The target is the beta subunit of DNA polymerase III from Clostridium botulinum, or possibly one domain of it. The site is mostly helical, with contributions from a strand and a loop.

Target sequence: MKFIISRKDLLNRLNGISEAITNSSSEALLKDIVIVAGYNTLYLMGKYLDFKITLQTNCEVLEVGTILVESEIFKNIIEDIDDDYITVKSFDHNCINISSINSNLNIFTKNITTYL

Starting binder, a 121-residue nanobody: QVQLVESGGGLVQPGGSLRLSCAASGIIYSIKSAGWYRQAPGKQRELVARSISEKLLIYADSVKGRFTISRDNDKSTVYLQMNSLKPEDTAVYYCNIKQRYPGSYDQKSSWGQGTQVTVSS

In silico complex, binder last:
């Protein structure tokens, strides 16, 4: 999986998922996000119990694929980047690289089979 | 407007230790994230250590087990403890801090002026 996206657009979708999950009940907490890179489109999915939300945004997709990441870790990293555009690339089947003009770091992904 | 002042650099022998400090003034709320970067002559600035949150710490592979980033949010200060120093650690070290703002996601970080660390062989 590899895509290039506006930091602002990505954060808007991450926040929209988090708000929808938090508003579904007083005890709701977003733990994980599924990210699907399709043709020129990124799909982000969160859930709590039976409540699910999927948001999408357009971006440059260089390689299609799917990852599962911890929402707080991923959101904190994206918030920490100063640059307007972010490249996300999967490698070693359990890692992603998150890079921009002035940032470059790696984090672990979760096994998608544990989400289902 | 945030101003950052690094201190604690200097000349040290291989195997020695230094503790860098970055004092931030003009912080209105709190430190969200902070990090240390270094630049050797003729090289690009590289990440050394970053505290993305109080619990999410990342280190360059070259410094893992030797360097420790920490912070004191009450004093608006960020530290880098550098142990087992090597000649290849010689560089100008820069502090970078991002301030937490309520309801904002687009705040840019601030850079310090740098402090020289020299490890003589």
């Amino acid at each position: 999986m590899k895509f290039i996206i506006s930091r602002k657009d990505l954060l808007n979708r991450l926040n929209g998922i988090s708000e929808a999950i938090t508003n579904s009940s007083s005890e709701a907490l977003l733990k994980d996000i599924v990210i699907v890179a399709g043709y020129n489109t990124l799909y982000l999915m969160g859930k709590y119990l039976d409540f699910k939300i999927t948001l999408q945004t357009n971006c440059e997709v260089l390689e299609v694929g799917t990852i599962l990441v911890e929402s707080e870790i991923f959101k904190n990293i994206i918030e920490d980047i100063d640059d307007d555009y972010i490249t996300v690339k999967s490698f070693d089947h359990n890692c992603i690289n998150i890079s921009s003009i002035n940032s470059n770091l790696n984090i672990f992904t979760k096994n998608i089979t544990t989400y289902l | 407007q945030v101003q950052l002042v690094e201190s604690g650099g200097g000349l040290v022998q291989p195997g020695g230790s230094l503790r860098l400090s970055c004092a931030a003034s003009g912080i209105i709320y709190s430190i969200k994230s902070a990090g240390w970067y270094r630049q050797a002559p003729g090289k690009q600035r590289e990440l050394v250590a970053r505290s993305i949150s109080e619990k999410l710490l990342i280190y360059a592979d070259s410094v893992k087990g030797r360097f420790t980033i920490s912070r004191d949010n009450d004093k608006s200060t960020v530290y880098l403890q550098m142990n087992s120093l090597k000649p290849e650690d010689t560089a100008v070290y820069y502090c970078n801090i991002k301030q937490r703002y309520p309801g904002s996601y687009d705040q840019k970080s601030s850079w310090g002026q740098g402090t020289q660390v020299t490890v003589s062989s």

Numbering runs sequentially along each chain, without antibody conventions. All structures and binding effects here are computed, and none is measured. Each design is built on, and compared with, the incumbent, meaning the best so far. Residues belong to the binder unless marked as the target's.

## Design 1

Q: Is D106F predicted to compromise recognition of the target?

A: No, predicted recognition is essentially unaffected. In CDR3, aspartate only grazes target R7, and phenylalanine only grazes target K8. Neither seems engaged enough to matter here, and D106 stays.

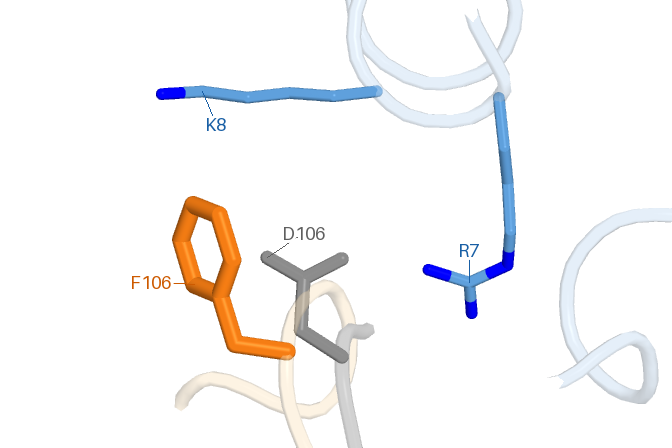
D106F beside target R7 and K8, with the old side chain gray, the new one orange and target residues blue. Only one of the repeated predictions is pictured each time, with dashes for its possible hydrogen bonds; the text follows the consensus of the predictions, so the two can differ.

## Design 2

Q: True or false: Y105R/K108Q strengthens predicted binding.

A: False; predicted binding gets much weaker, and no reliable pose emerges. Y105 had packed against target N15 and hydrogen-bonded to it, with a backbone hydrogen bond to target R7, while K108 only brushed target D82. Arginine may be unwelcome near target R7, but neither replacement is tested alone. Both are dropped.

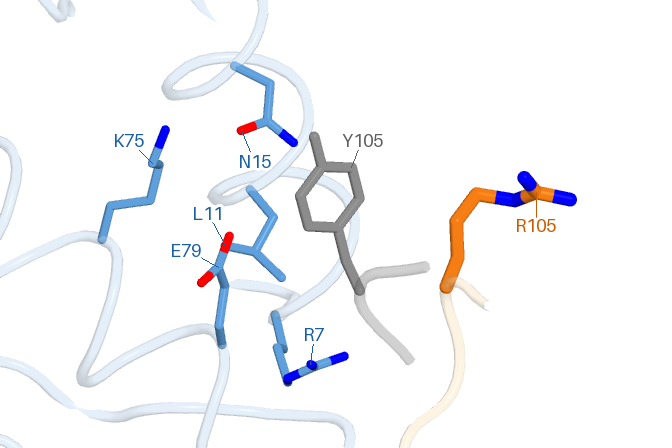
Y105R with target R7, L11, N15, K75 and E79.

## Design 3

Q: May I ask whether R50S/S109N is bad news for predicted binding?

A: Yes, very bad news, with no dependable pose. Serine cannot reproduce the salt bridge from R50 in CDR2 to target D80, a plausible cause, though S109 also had a hydrogen bond to target D82. The incumbent stands.

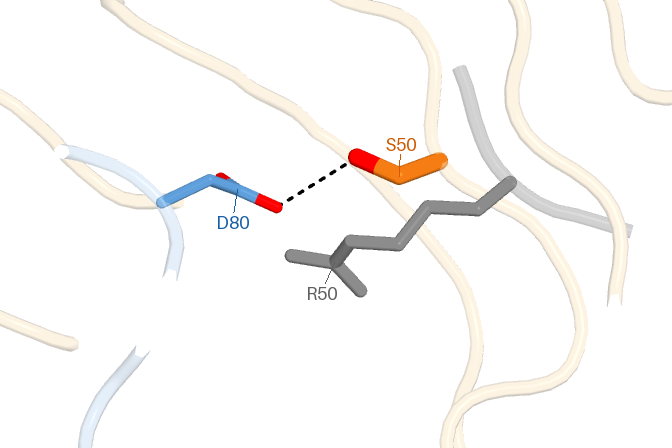
R50S with target D80.

## Design 4

Q: Does Q107L compromise predicted recognition?

A: No, predicted recognition improves. Glutamine barely reached target D82, whereas leucine packs against target E79, probably along its nonpolar stem. K32 gains a hydrogen bond to target N76, R100 forms a salt bridge with target E79, and K98 escapes the like charge of target R7. Hydrogen bonds from K98 to the target E79 backbone and from S109 to target D82 are lost. This becomes the incumbent.

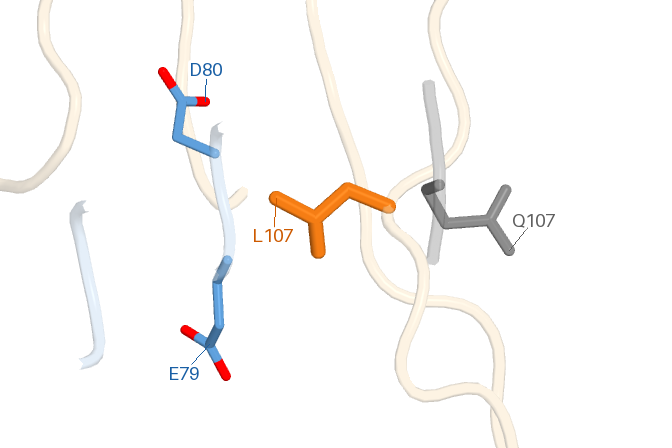
Q107L with target E79 and D80.

## Design 5

Q: True or false: K32E/S53T improves modelled binding.

A: False; modelled binding falls sharply, and no trustworthy pose remains. K32, in CDR1, had bonded to target N76 and paired with target E79, while S53 only skimmed target N76. Glutamate facing glutamate is the likely problem, though the replacements are not separated. Neither is kept.

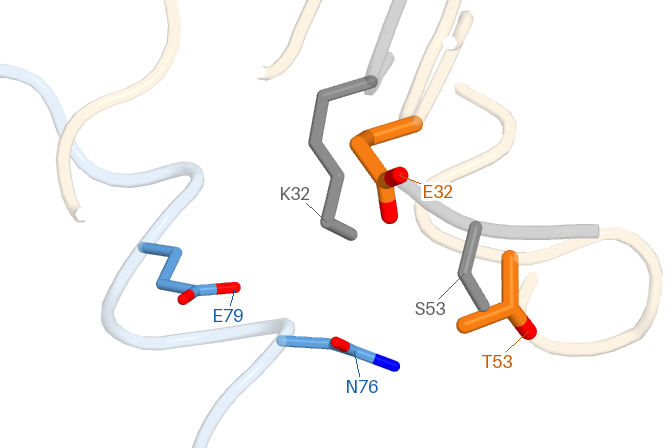
K32E/S53T with target N76 and E79.

## Design 6

Q: Is L107R bad news for predicted binding?

A: Yes, it is bad news. Arginine gives up the packing on target E79 and hardly reaches target D82. K32 loses its bond to target N76, and K98 is again near target R7. Nonpolar packing apparently serves this position better than a positive charge, even among acidic residues. L107 stays.

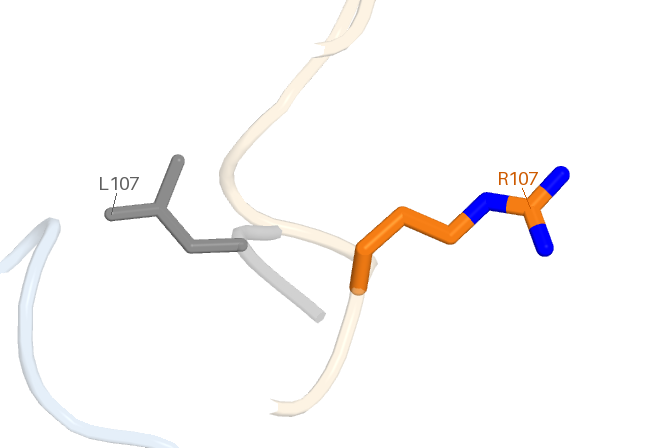
L107R, with the old binder laid onto the new pose and no target residue close enough to draw.

## Design 7

Q: Is Y29G/I58T expected to compromise recognition?

A: No, expected recognition improves. Neither position holds a steady target contact immediately before or after the change, so the contacts do not explain the gain. Both replacements enter the incumbent.

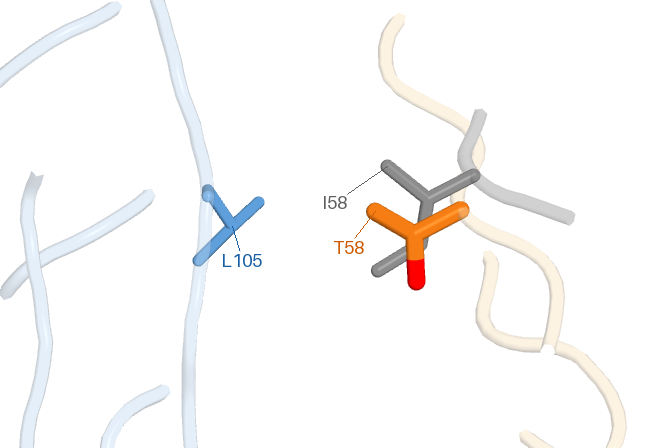
I58T with target L105.

## Design 8

Q: True or false: D106N strengthens predicted binding.

A: False; predicted binding is essentially unchanged. D106 by now forms a salt bridge with target R7, and asparagine substitutes a hydrogen bond. A neutral polar partner seems sufficient, but the incumbent keeps D106.

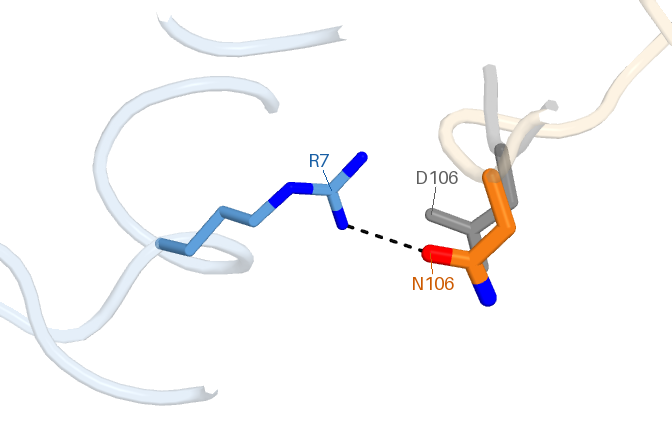
D106N with target R7.

## Design 9

Q: If you don't mind my asking, is I52V/S53D bad news for modelled binding?

A: Yes, it is a setback. The smaller valine still packs on target N76 and D80, trading target L105 for I77. Aspartate turns a glancing contact with target N76 into a hydrogen bond, but adds negative charge near an acidic patch. Either replacement could be responsible, and both are discarded.

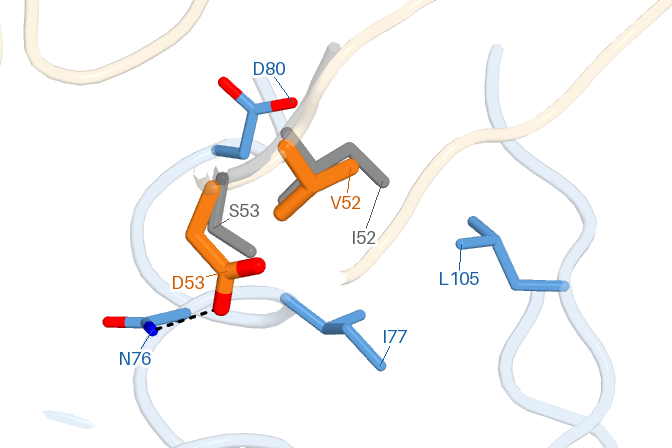
I52V/S53D with target N76, I77, D80 and L105.

## Design 10

Q: Does G29Y/L107G compromise computed recognition?

A: Yes, computed recognition suffers. Position 29 has no lasting contact either way, while glycine at 107 removes the packing on target E79. K32 loses its bond to target N76, and K98 its bonds to target D80. This partly echoes L107R, although the restored tyrosine may contribute. The incumbent holds.

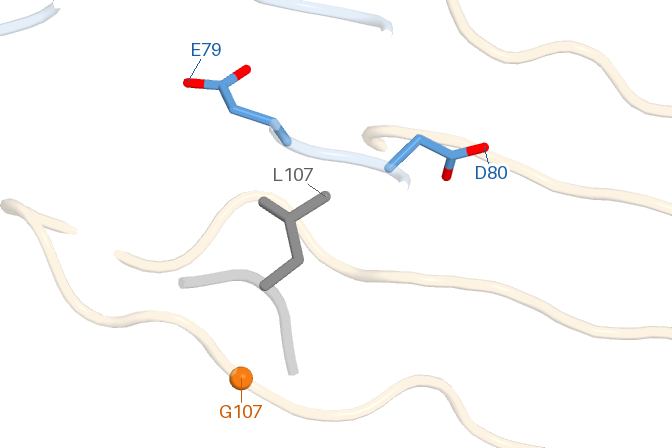
L107G with target E79 and D80.

## Design 11

Q: True or false: Y105K/L107V strengthens predicted binding.

A: False; predicted binding weakens. In the incumbent, Y105 packs on target L11 and N15 and hydrogen-bonds to target E19, whereas lysine finds no steady partner. Valine, shorter than leucine, scarcely reaches target E79, and the salt bridge from D106 to target R7 disappears. Lost packing at either position could explain the decline, and neither replacement is retained.

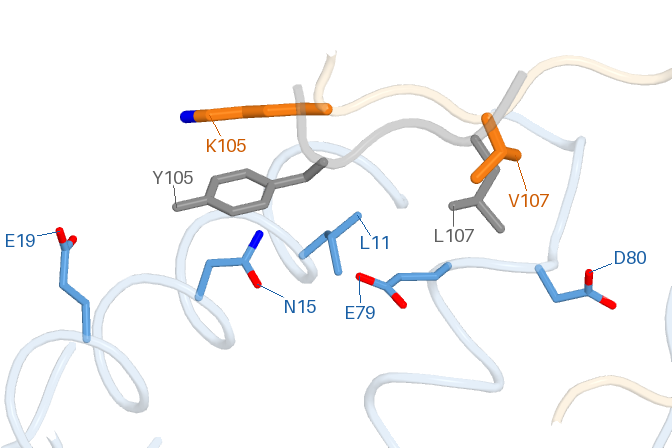
Y105K/L107V with target L11, N15, E19, E79 and D80.

## Design 12

Q: Is S53T/Y105V bad news for predicted binding?

A: No, it is good news. Threonine, with its extra methyl group, packs on target N76, which serine only brushed. V105 gives up tyrosine's contacts with target N15 and E19, but packs on target K8 and L11 and makes a backbone hydrogen bond to target R7. Compact side chains appear to fit well, though the credit cannot be divided. The pair joins the incumbent.

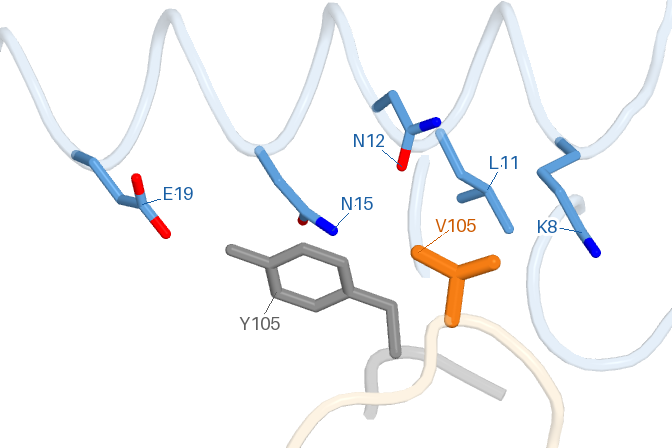
Y105V with target K8, L11, N12, N15 and E19.

## Design 13

Q: Is T53V/T58S predicted to compromise recognition?

A: Yes, predicted recognition is severely compromised. Valine still packs on target N76 but lacks threonine's hydroxyl. T58 now rests against target L105, while serine only grazes target N104 and L105. Farther away, V105 loses its hold on target R7 and L11, suggesting that the pose shifts. Both threonines stay.

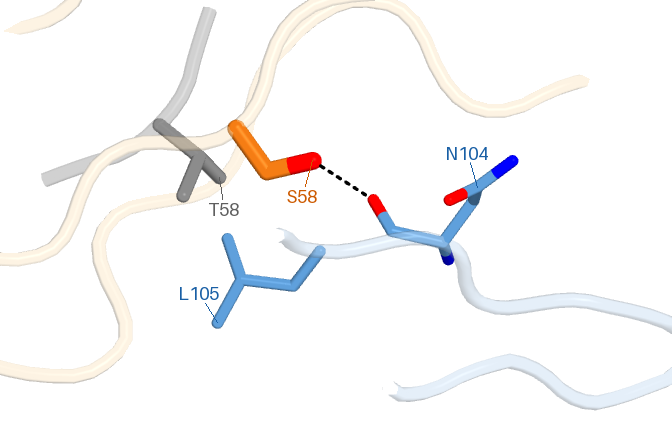
T58S with target N104 and L105.

## Design 14

Q: True or false: I52L/D106G improves computed binding.

A: False; computed binding is far weaker. Isoleucine packed on target N76, I77 and D80, but the differently branched leucine keeps only the last. Glycine forfeits the salt bridge to target R7. L56 slides from target I77 to E72 and N76, T53 leaves target N76, and V105 loses its backbone bond. Either replacement may unsettle the fit, and the incumbent remains.

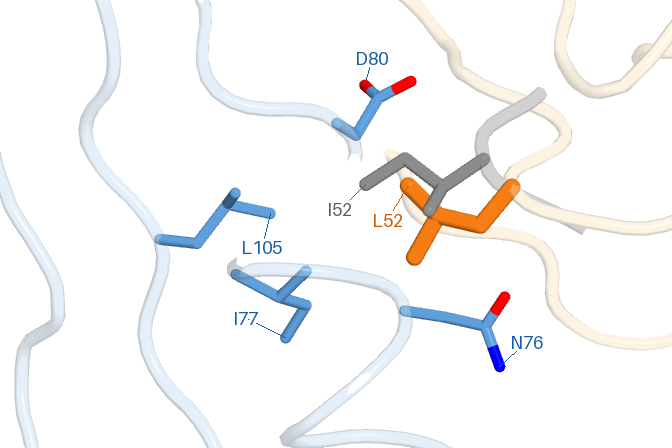
I52L with target N76, I77, D80 and L105.

## Design 15

Q: Might I ask whether S33A/L107D is bad news for predicted binding?

A: Yes, very bad news. Alanine lacks the hydroxyl that bonded to target D80. Aspartate at 107 makes no steady contact, perhaps repelled by target E79, where leucine packed. Bonds from K32 to target N76, R100 to target E79 and V105 to target R7 also vanish. Both replacements are set aside.

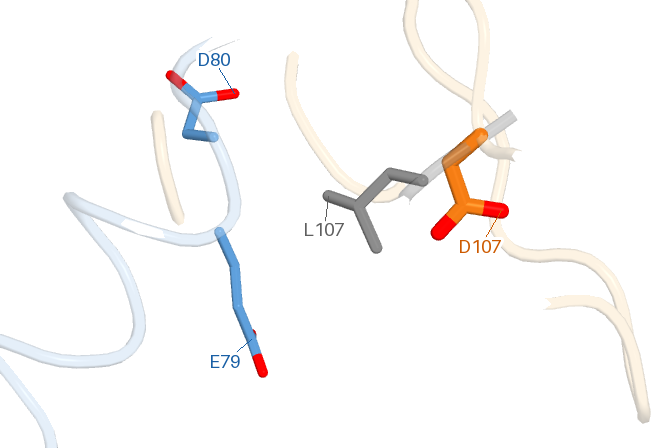
L107D with target E79 and D80.

## Design 16

Q: Does Y101I/G103D compromise modelled recognition?

A: No, modelled recognition improves. Neither CDR3 position touches the target steadily, before or after. An effect on loop shape is conceivable, but the contacts offer no explanation. This is the new incumbent.

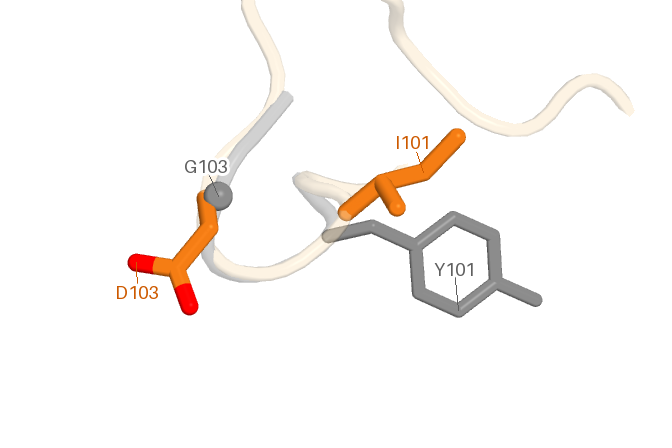
Y101I/G103D, with no target residue near enough to draw.

## Design 17

Q: True or false: K32Q strengthens predicted binding.

A: False; predicted binding gets weaker. Glutamine loses both the salt bridge to target E79 and the hydrogen bond to target N76, which it now barely reaches. This single replacement suggests that lysine's charge and reach matter, consistent with design 5. K32 stays.

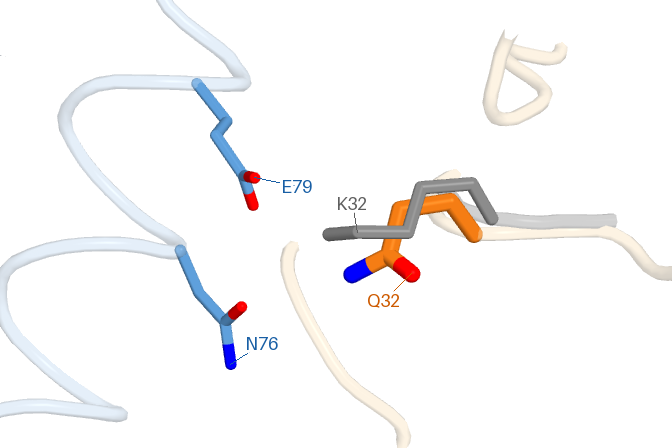
K32Q with target N76 and E79.

## Design 18

Q: Is D106I bad news for predicted binding?

A: Yes, it is bad news. D106 now forms salt bridges with both target R7 and K8, while isoleucine merely brushes target R7. Phenylalanine was tolerated when this position was hardly engaged, so polarity seems to matter once these bonds exist. D106 is kept.

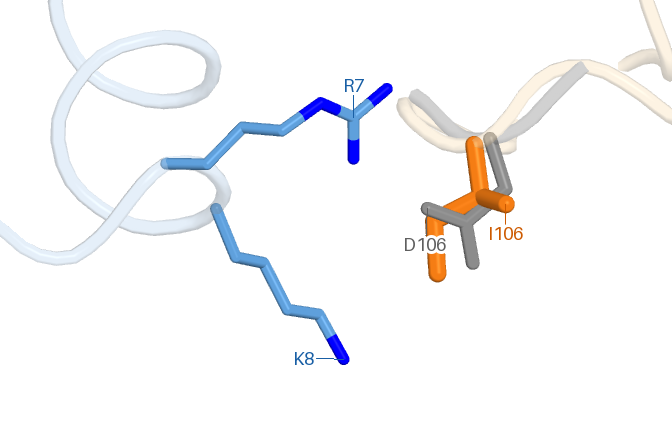
D106I with target R7 and K8.

## What this target wants

The best design overall is design 16, which carries Y29G/S53T/I58T/Y101I/G103D/Y105V/Q107L. It is predicted to bind far better than the starting nanobody, with a confidently modelled interface.

Final sequence: QVQLVESGGGLVQPGGSLRLSCAASGIIGSIKSAGWYRQAPGKQRELVARSITEKLLTYADSVKGRFTISRDNDKSTVYLQMNSLKPEDTAVYYCNIKQRIPDSVDLKSSWGQGTQVTVSS

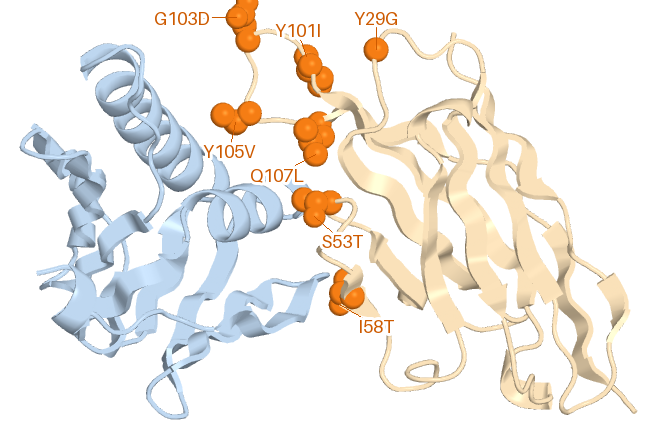
The final complex, with the target pale blue, the binder pale orange and side chains that differ from the start as orange spheres.

The predictions favor positive charges facing the target's acidic patch: K32 and R100 at target E79, R50 at target D80, and K98 at target D80 and D82. S33 adds a hydroxyl for target D80. Opposite target R7 and K8, they favor an acidic or polar residue at 106, either aspartate or, in an earlier design, asparagine.

Around these bonds, the predictions favor well-fitted packing: L107 on target E79, I52 on target N76, I77 and D80, T53 on target N76, L56 on target I77, and V105 on target K8 and L11. The best-isolated evidence supports L107, K32 and D106; the other preferences rest on paired replacements or contacts alone.

The predictions argue against removing the positive charge at 32 or 50, placing one at 105, shortening or charging the side chain at 107, and making 106 nonpolar once it engages the target. Even conservative replacements at 52, 53 and 58 deserve caution.